Biochemist: The target is pyruvate synthase: MFFILEIRFHGRGGQGAKTAAAFIAEAAQREGKFVQSFPEYGAERQGAPVTAFTRISDSRIYLHCGITEPDIVVVVDPTLLKSIPVAEGLKENGMLVVNTVEPIEKVREHTGFNGKIITVDATKIAVEEIGKAVTNTAMLGALEKAKEIVPFEHLLEITREHFTYKLGEDVAERNVKALKRAYEEAKVW

The starting minibinder is: MTAEEKFKRILKEAEGNPSEEEFKKLLEEFDKVAEELLKSEPTISQLFELAYYSDHLDYIAVNR

Structure prediction before any mutation:
């Protein structure tokens, strides 16, 4: 008996939602899982809403469609809570992971979701640790708090590896710190 | 040139303060390379590179 973990990411253009979806998929694949990652086709530039998807399974994945009933929804940008139906199709026993400073009752009101919610002020964490409001790395920490998709130390090492290669060791350590801090500070409701 | 090398070059040029017309051409070139990659049954690592550079290029577009 198999099931597929389905994760839908919501962000705006340039906020790293596509990268986050691909990153957690790659991390899971390194753990020996079968994975898929893809953006919702037709994504816009210029700050428009963006959707990206991740599937993770112990078994080969034969699905080729978008994710309409996710197990987890991750919201990278807090302005989306009011502007799009981020929780649409989210399973009742699923989880909602949100970058927000709003009280939990407002999050439930805006999304209509009454299940398990994880909140974190990822914008503050990103500004303080990285120096700019790029929240996708911090949101991966909050996601791991919601569900341990890979061993946490492996997620940290993969983060360090990728950012060191692309942007150097200093930026990599700042992103690792942002990820760790979000994991620690995220609240479960 | 690999898809990643093309993405990296496009990003570097986008960071170099191009005109609106030059930037639009860089976006079109990026999308063409991405389309070709997606047709070639890319690995998850190649999909990560596409996602990474796509997000970064979008960031530049929003902030110019």
């Amino acid at each position: 008996m198999f099931f597929i973990l389905e994760i839908r990411f919501h962000g705006r253009g340039g906020q790293g939602a596509k990268t986050a979806a691909a990153f957690i998929a790659e991390a899971a694949q390194r753990e020996g899982k079968f994975v898929q990652s893809f953006p919702e086709y037709g994504a816009e530039r210029q700050g428009a809403p963006v959707t990206a998807f991740t599937r993770i399974s112990d078994s080969r994945i034969y699905l080729h469609c978008g994710i309409t009933e996710p197990d987890i929804v991750v919201v990278v940008d807090p302005t989306l809570l009011k502007s799009i139906p981020v929780a649409e199709g989210l399973k009742e026993n699923g989880m909602l992971v949100v970058n927000t400073v709003e009280p939990i009752e407002k999050v439930r009101e805006h999304t209509g979701f009454n299940g398990k919610i994880i909140t974190v002020d990822a914008t503050k964490i990103a500004v303080e640790e990285i120096g700019k409001a790029v929240t996708n790395t911090a949101m991966l920490g909050a996601l791991e708090k919601a569900k341990e998709i890979v061993p946490f130390e492996h997620l940290l090492e993969i983060t360090r590896e990728h950012f060191t290669y692309k942007l150097g060791e200093d930026v990599a350590e700042r992103n690792v710190k942002a990820l760790k801090r979000a994991y620690e500070e995220a609240k479960v409701w | 040139m690999t898809a990643e090398e093309k993405f990296k070059r496009i990003l570097k040029e986008a960071e170099g303060n191009p005109s609106e017309e030059e930037f639009k051409k860089l976006l079109e070139e990026f999308d063409k390379v991405a389309e070709e990659l997606l047709k070639s049954e890319p690995t998850i690592s190649q999909l990560f590179e596409l996602a990474y550079y796509s997000d970064h290029l979008d960031y530049i577009a929003v902030n110019r």

Structural biologist: Every structure and outcome here is computed, with none measured in an assay.

Biochemist: The first trial mutates the binder's third helix with I44E, Y53D and Y59F. What happens?

Structural biologist: The modelled interface deteriorates. E44 gains a salt bridge to target R30, but gives up isoleucine's packing against A25 and V35 and sits near the negative E26. Position 53 loses its hydrogen bond to target K166, and F59 only grazes G14. Any of these could contribute, and the start remains the running best.

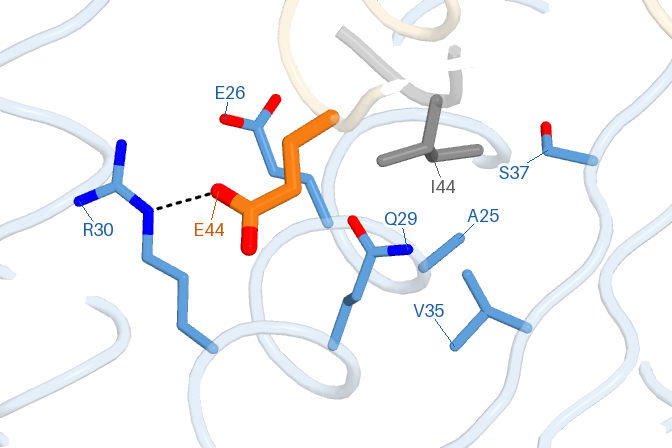
I44E beside target A25, E26, Q29 and R30, with the old side chain gray, the new one orange and target residues blue. These views use one predicted model apiece and draw its polar contacts as dashes; some don't hold up in repeat predictions, and the text doesn't count them.

Biochemist: What about S54D, in the same helix?

Structural biologist: It is predicted to boost binding and is kept. Serine hydrogen-bonds to target K18, whereas aspartate forms salt bridges with both K18 and R45. A negative charge seems well suited to this basic patch.

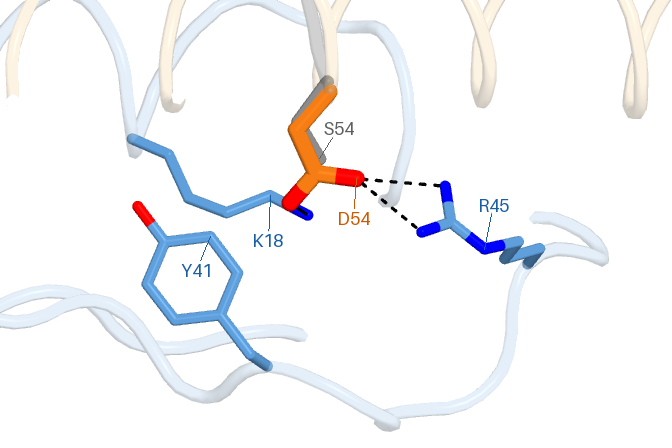
S54D with target K18, Y41 and R45.

Biochemist: And D31P in helix 2, with L50F and Y52F in helix 3?

Structural biologist: That scores below the running best and is dropped. F50 packs against target P39 and Y41, and F52 reaches L167. However, P31 trades a salt bridge to target R45 for contact with Y41, and proline may also disturb the helix.

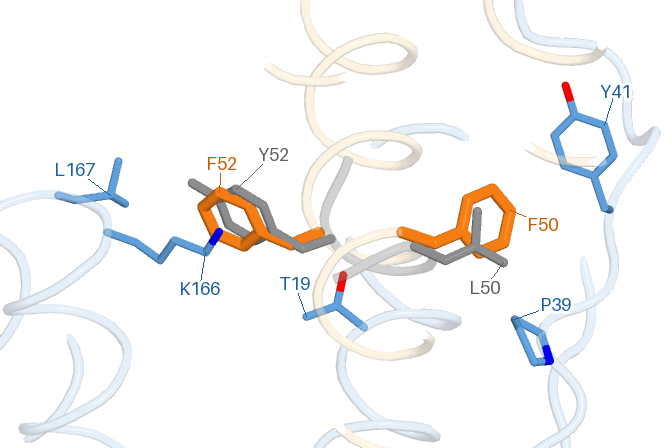
Y52F and L50F with target P39, Y41, K166 and L167.

Biochemist: How does F48T, in helix 3, fare?

Structural biologist: It is predicted to be harmless but no better, so F48 stays. The ring lies against target T19, A22, F23 and H162. Threonine keeps the F23 contact and hydrogen-bonds to E26 and the A22 backbone, perhaps offsetting the lost packing.

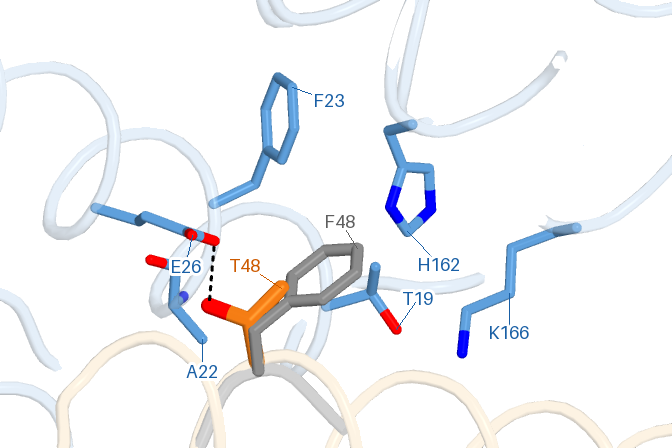
F48T among target A22, F23, E26 and H162.

Biochemist: What does shortening the neighboring acid with E49D do?

Structural biologist: The modelled interface holds about level, and the mutation is not kept. Either acid forms a salt bridge with target K166.

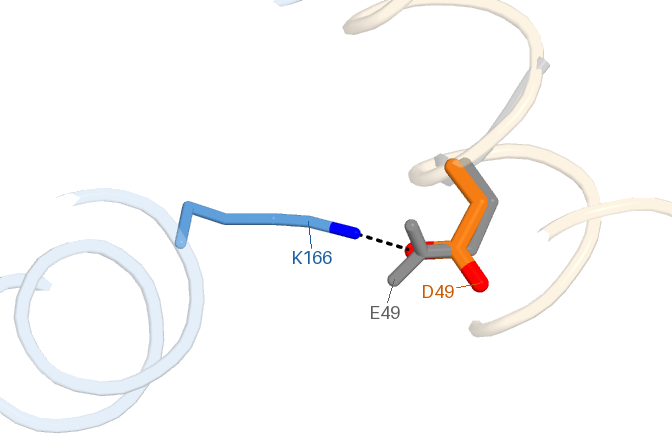
E49D beside target K166.

Biochemist: Suppose S45K, E49D and Y52F come together in helix 3?

Structural biologist: The modelled interface improves, and all three carry forward. Serine 45 has no stable partner, while lysine reaches target E26 and H162, albeit near the positive K166. D49 retains its salt bridge. Where Y52 rests on target K166 alone, F52 also meets T19, F163 and L167. Removing the hydroxyl may suit this largely nonpolar patch, though no mutation can take sole credit.

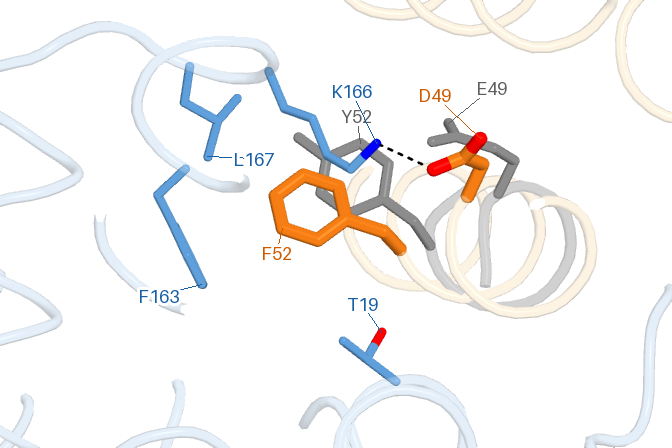
Y52F and E49D with target T19, F163, K166 and L167.

Biochemist: What comes of K45Y, L47Y and D49E, on that same helix?

Structural biologist: The design is far less likely to bind, by the model, and is discarded. Beforehand, K45 contacts target E26 and H162, L47 skims A22 and S37, and D49 pairs with K166. The variant cannot be placed reliably, so crowding by the tyrosines is only a guess.

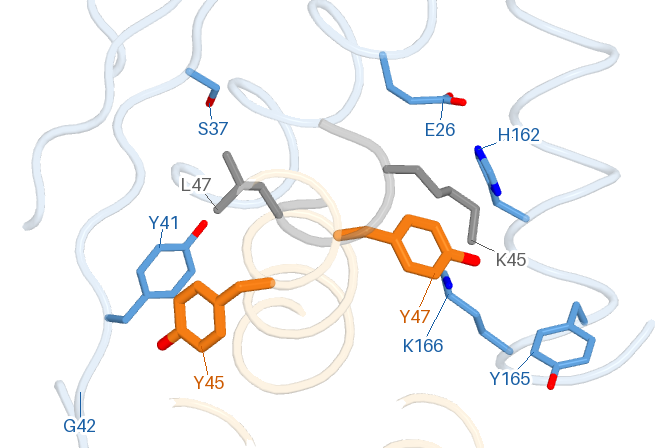
K45Y and L47Y laid onto the earlier design's pose, with target E26, S37, Y41 and H162.

Biochemist: How about F48T on the current running best?

Structural biologist: Here it is predicted to be helpful, and it stays. Threonine again hydrogen-bonds to target E26, but now preserves the ring's packing against A22, F23 and H162. Binder F52 also reaches target F23. The mutations adopted at 45, 49 and 52 apparently change what suits position 48.

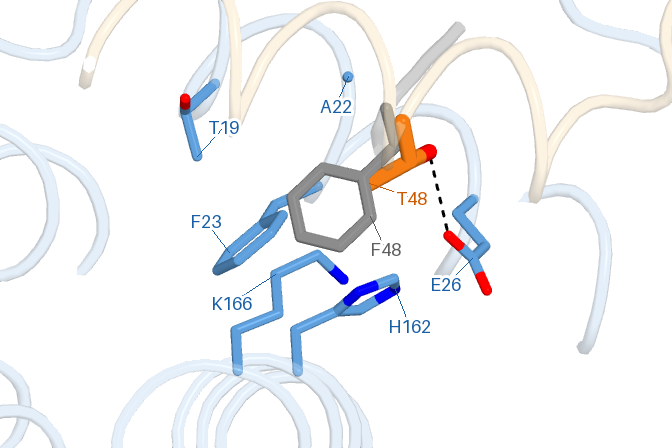
F48T with target A22, F23, E26 and H162.

Biochemist: What about L27V in helix 2, with Y53W and D55N in helix 3?

Structural biologist: They are predicted to diminish binding sharply, so none is kept. Positions 27 and 53 still touch target R45 and K166, respectively. D55 hydrogen-bonds to the backbone of target K18 and T19 and to the T19 side chain, whereas N55 shifts to the Q15 and G16 backbone. Binder D58 also loses its salt bridge to K18. Carboxylates suit the exposed amides at a helix's start, so neutralizing D55 is a plausible cause.

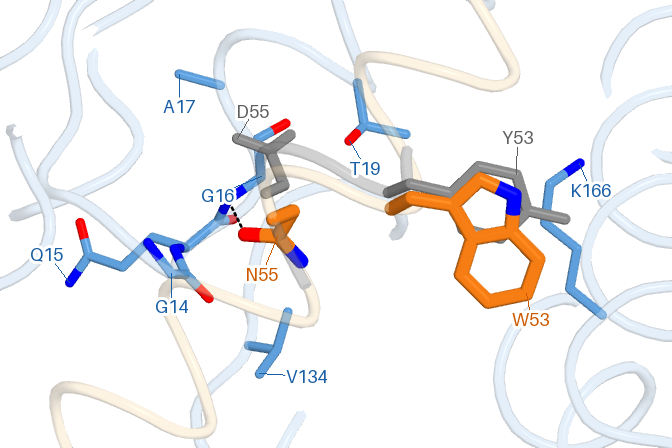
D55N and Y53W with target G14, Q15, G16, T19 and K166.

Biochemist: And E4Q in helix 1, with F30P and D31T in helix 2?

Structural biologist: That trial scores far below the running best, which stands. Q4 still touches target Y165 but loses the hydrogen bond, and T31 gives up the salt bridge to R45. Position 30 hardly meets the target either way, though proline there may destabilize the binder's helix.

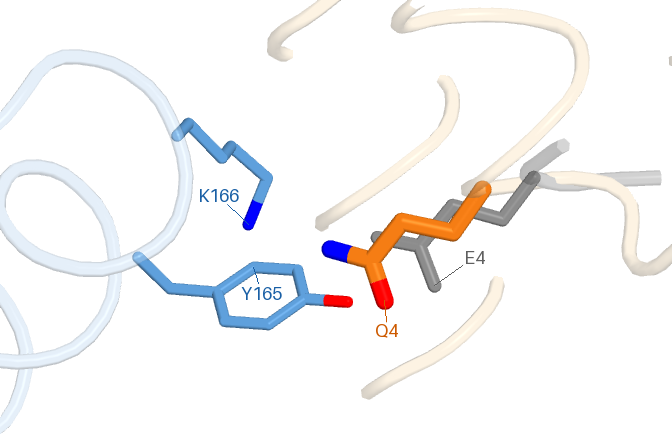
E4Q beside target Y165 and K166.

Biochemist: What does D31N do alone?

Structural biologist: Predicted binding is about the same, and D31 stays. A hydrogen bond replaces the salt bridge to target R45, suggesting this charge is dispensable. That makes the prolines stronger suspects in the earlier trials, without proving the case.

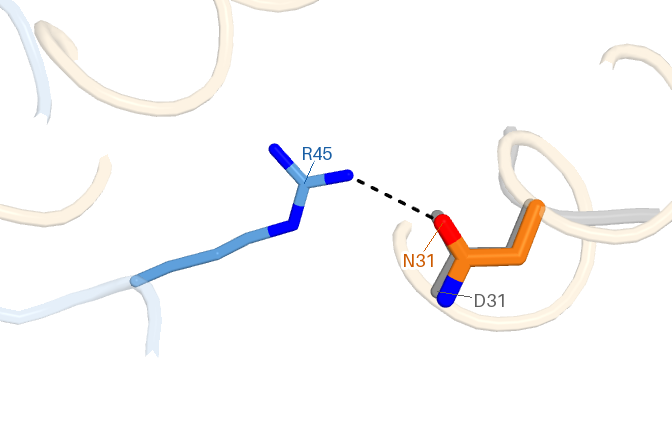
D31N beside target R45.

Biochemist: Back in helix 3, what follows from F52Y, D54N and D58Y?

Structural biologist: The modelled interface deteriorates badly, and the set is dropped. D54 and D58 each form salt bridges with target K18 and R45. Their neutral replacements cannot, although N54 hydrogen-bonds to target E44 and Y58 packs nearby. Y52 also loses phenylalanine's contacts with target F23, F163 and L167. Both charge pairing and nonpolar packing probably matter.

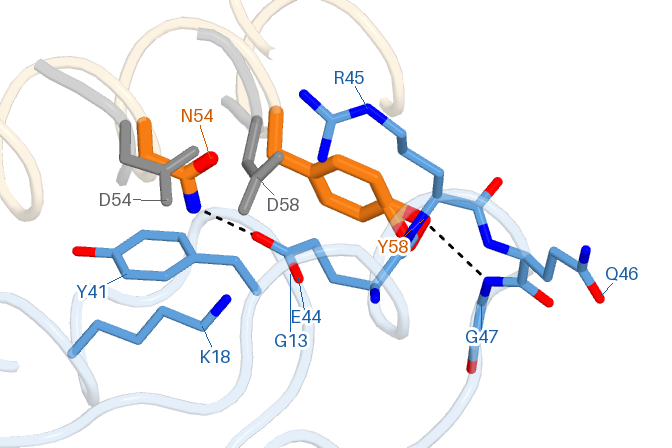
D58Y and D54N with target K18, Y41, E44 and R45.

Biochemist: How do F30M, K45R and Y53I compare?

Structural biologist: They score about level with the running best and are not adopted. The binder's new arginine forms salt bridges with target E26 and E161, but lies near R30, whose like charge may offset the gain. M30 stays at the fringe, and I53 rests against target K166 as tyrosine does.

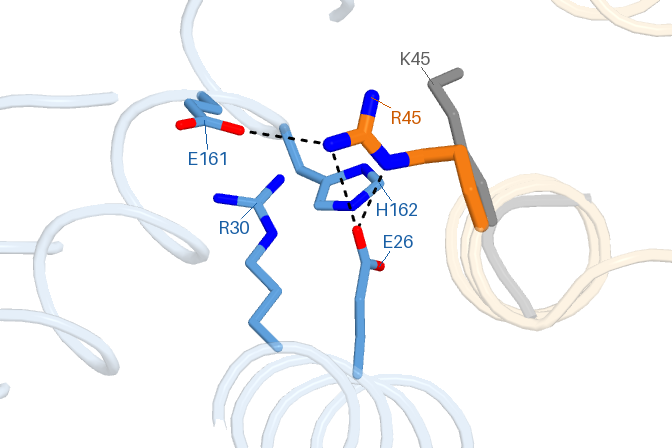
K45R among target E26, R30, E161 and H162.

Biochemist: What happens with D55E?

Structural biologist: It is predicted to be harmful, so D55 remains. Glutamate keeps the hydrogen bonds to target K18 and T19 and adds one to the A17 backbone, while binder V62 loses contact with target Q46. These contacts don't clearly explain the decline, though the extra length may shift the helix.

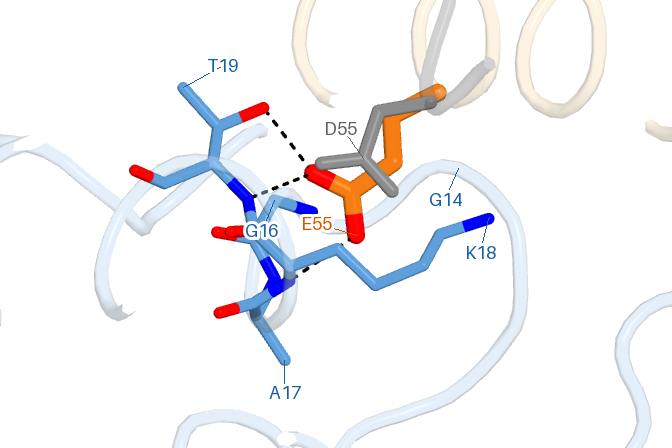
D55E with target G16, A17, K18 and T19.

Biochemist: And L11V, L27V and A51Y, one in each helix?

Structural biologist: By the model, this design is more likely to bind, and all three are kept. Position 11 has no lasting target contact either way, and 27 still leans on target R45. Y51 retains alanine's contacts with target K18 and T19 while extending to F38 and P39, and binder D55 gains a salt bridge to K18. The ring plausibly fills spare room, but its effect is not isolated.

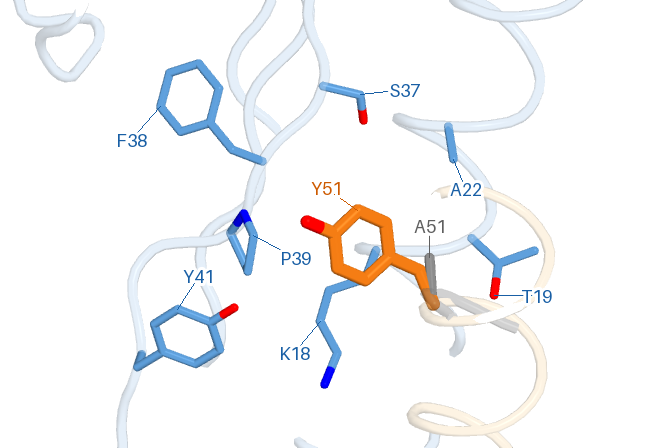
A51Y with target K18, T19, F38 and P39.

Biochemist: Which design is best overall?

Structural biologist: That one, which scores far above the start and has a confidently predicted interface. It carries L11V, L27V, S45K, F48T, E49D, A51Y, Y52F and S54D: MTAEEKFKRIVKEAEGNPSEEEFKKLVEEFDKVAEELLKSEPTIKQLTDLYFYDDHLDYIAVNR

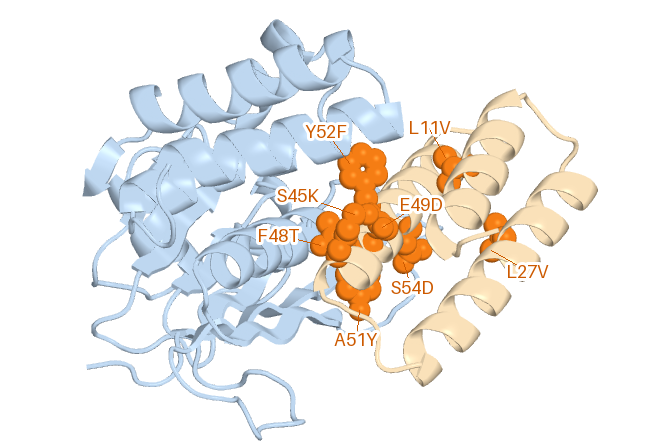
The final complex, with the target pale blue, the binder pale orange and side chains that differ from the start as orange spheres.

Biochemist: So what does this target want from a binder?

Structural biologist: The predictions favor an interface carried by helix 3. Acids at 54 and 58 face target K18 and R45, aspartate at 55 meets the K18 and T19 backbone, and either acid at 49 pairs with K166. For packing, the favored design has isoleucine at 44 against target A25 and V35, tyrosine at 51 against F38 and P39, and phenylalanine at 52 against F23, F163 and L167. With suitable neighbors, threonine at 48 combines packing with a hydrogen bond to target E26.

The predictions disfavor lengthening D55. On less direct evidence from combined mutations, they also argue against neutralizing 54, 55 or 58, an acid at 44, paired tyrosines at 45 and 47, and proline in helix 2.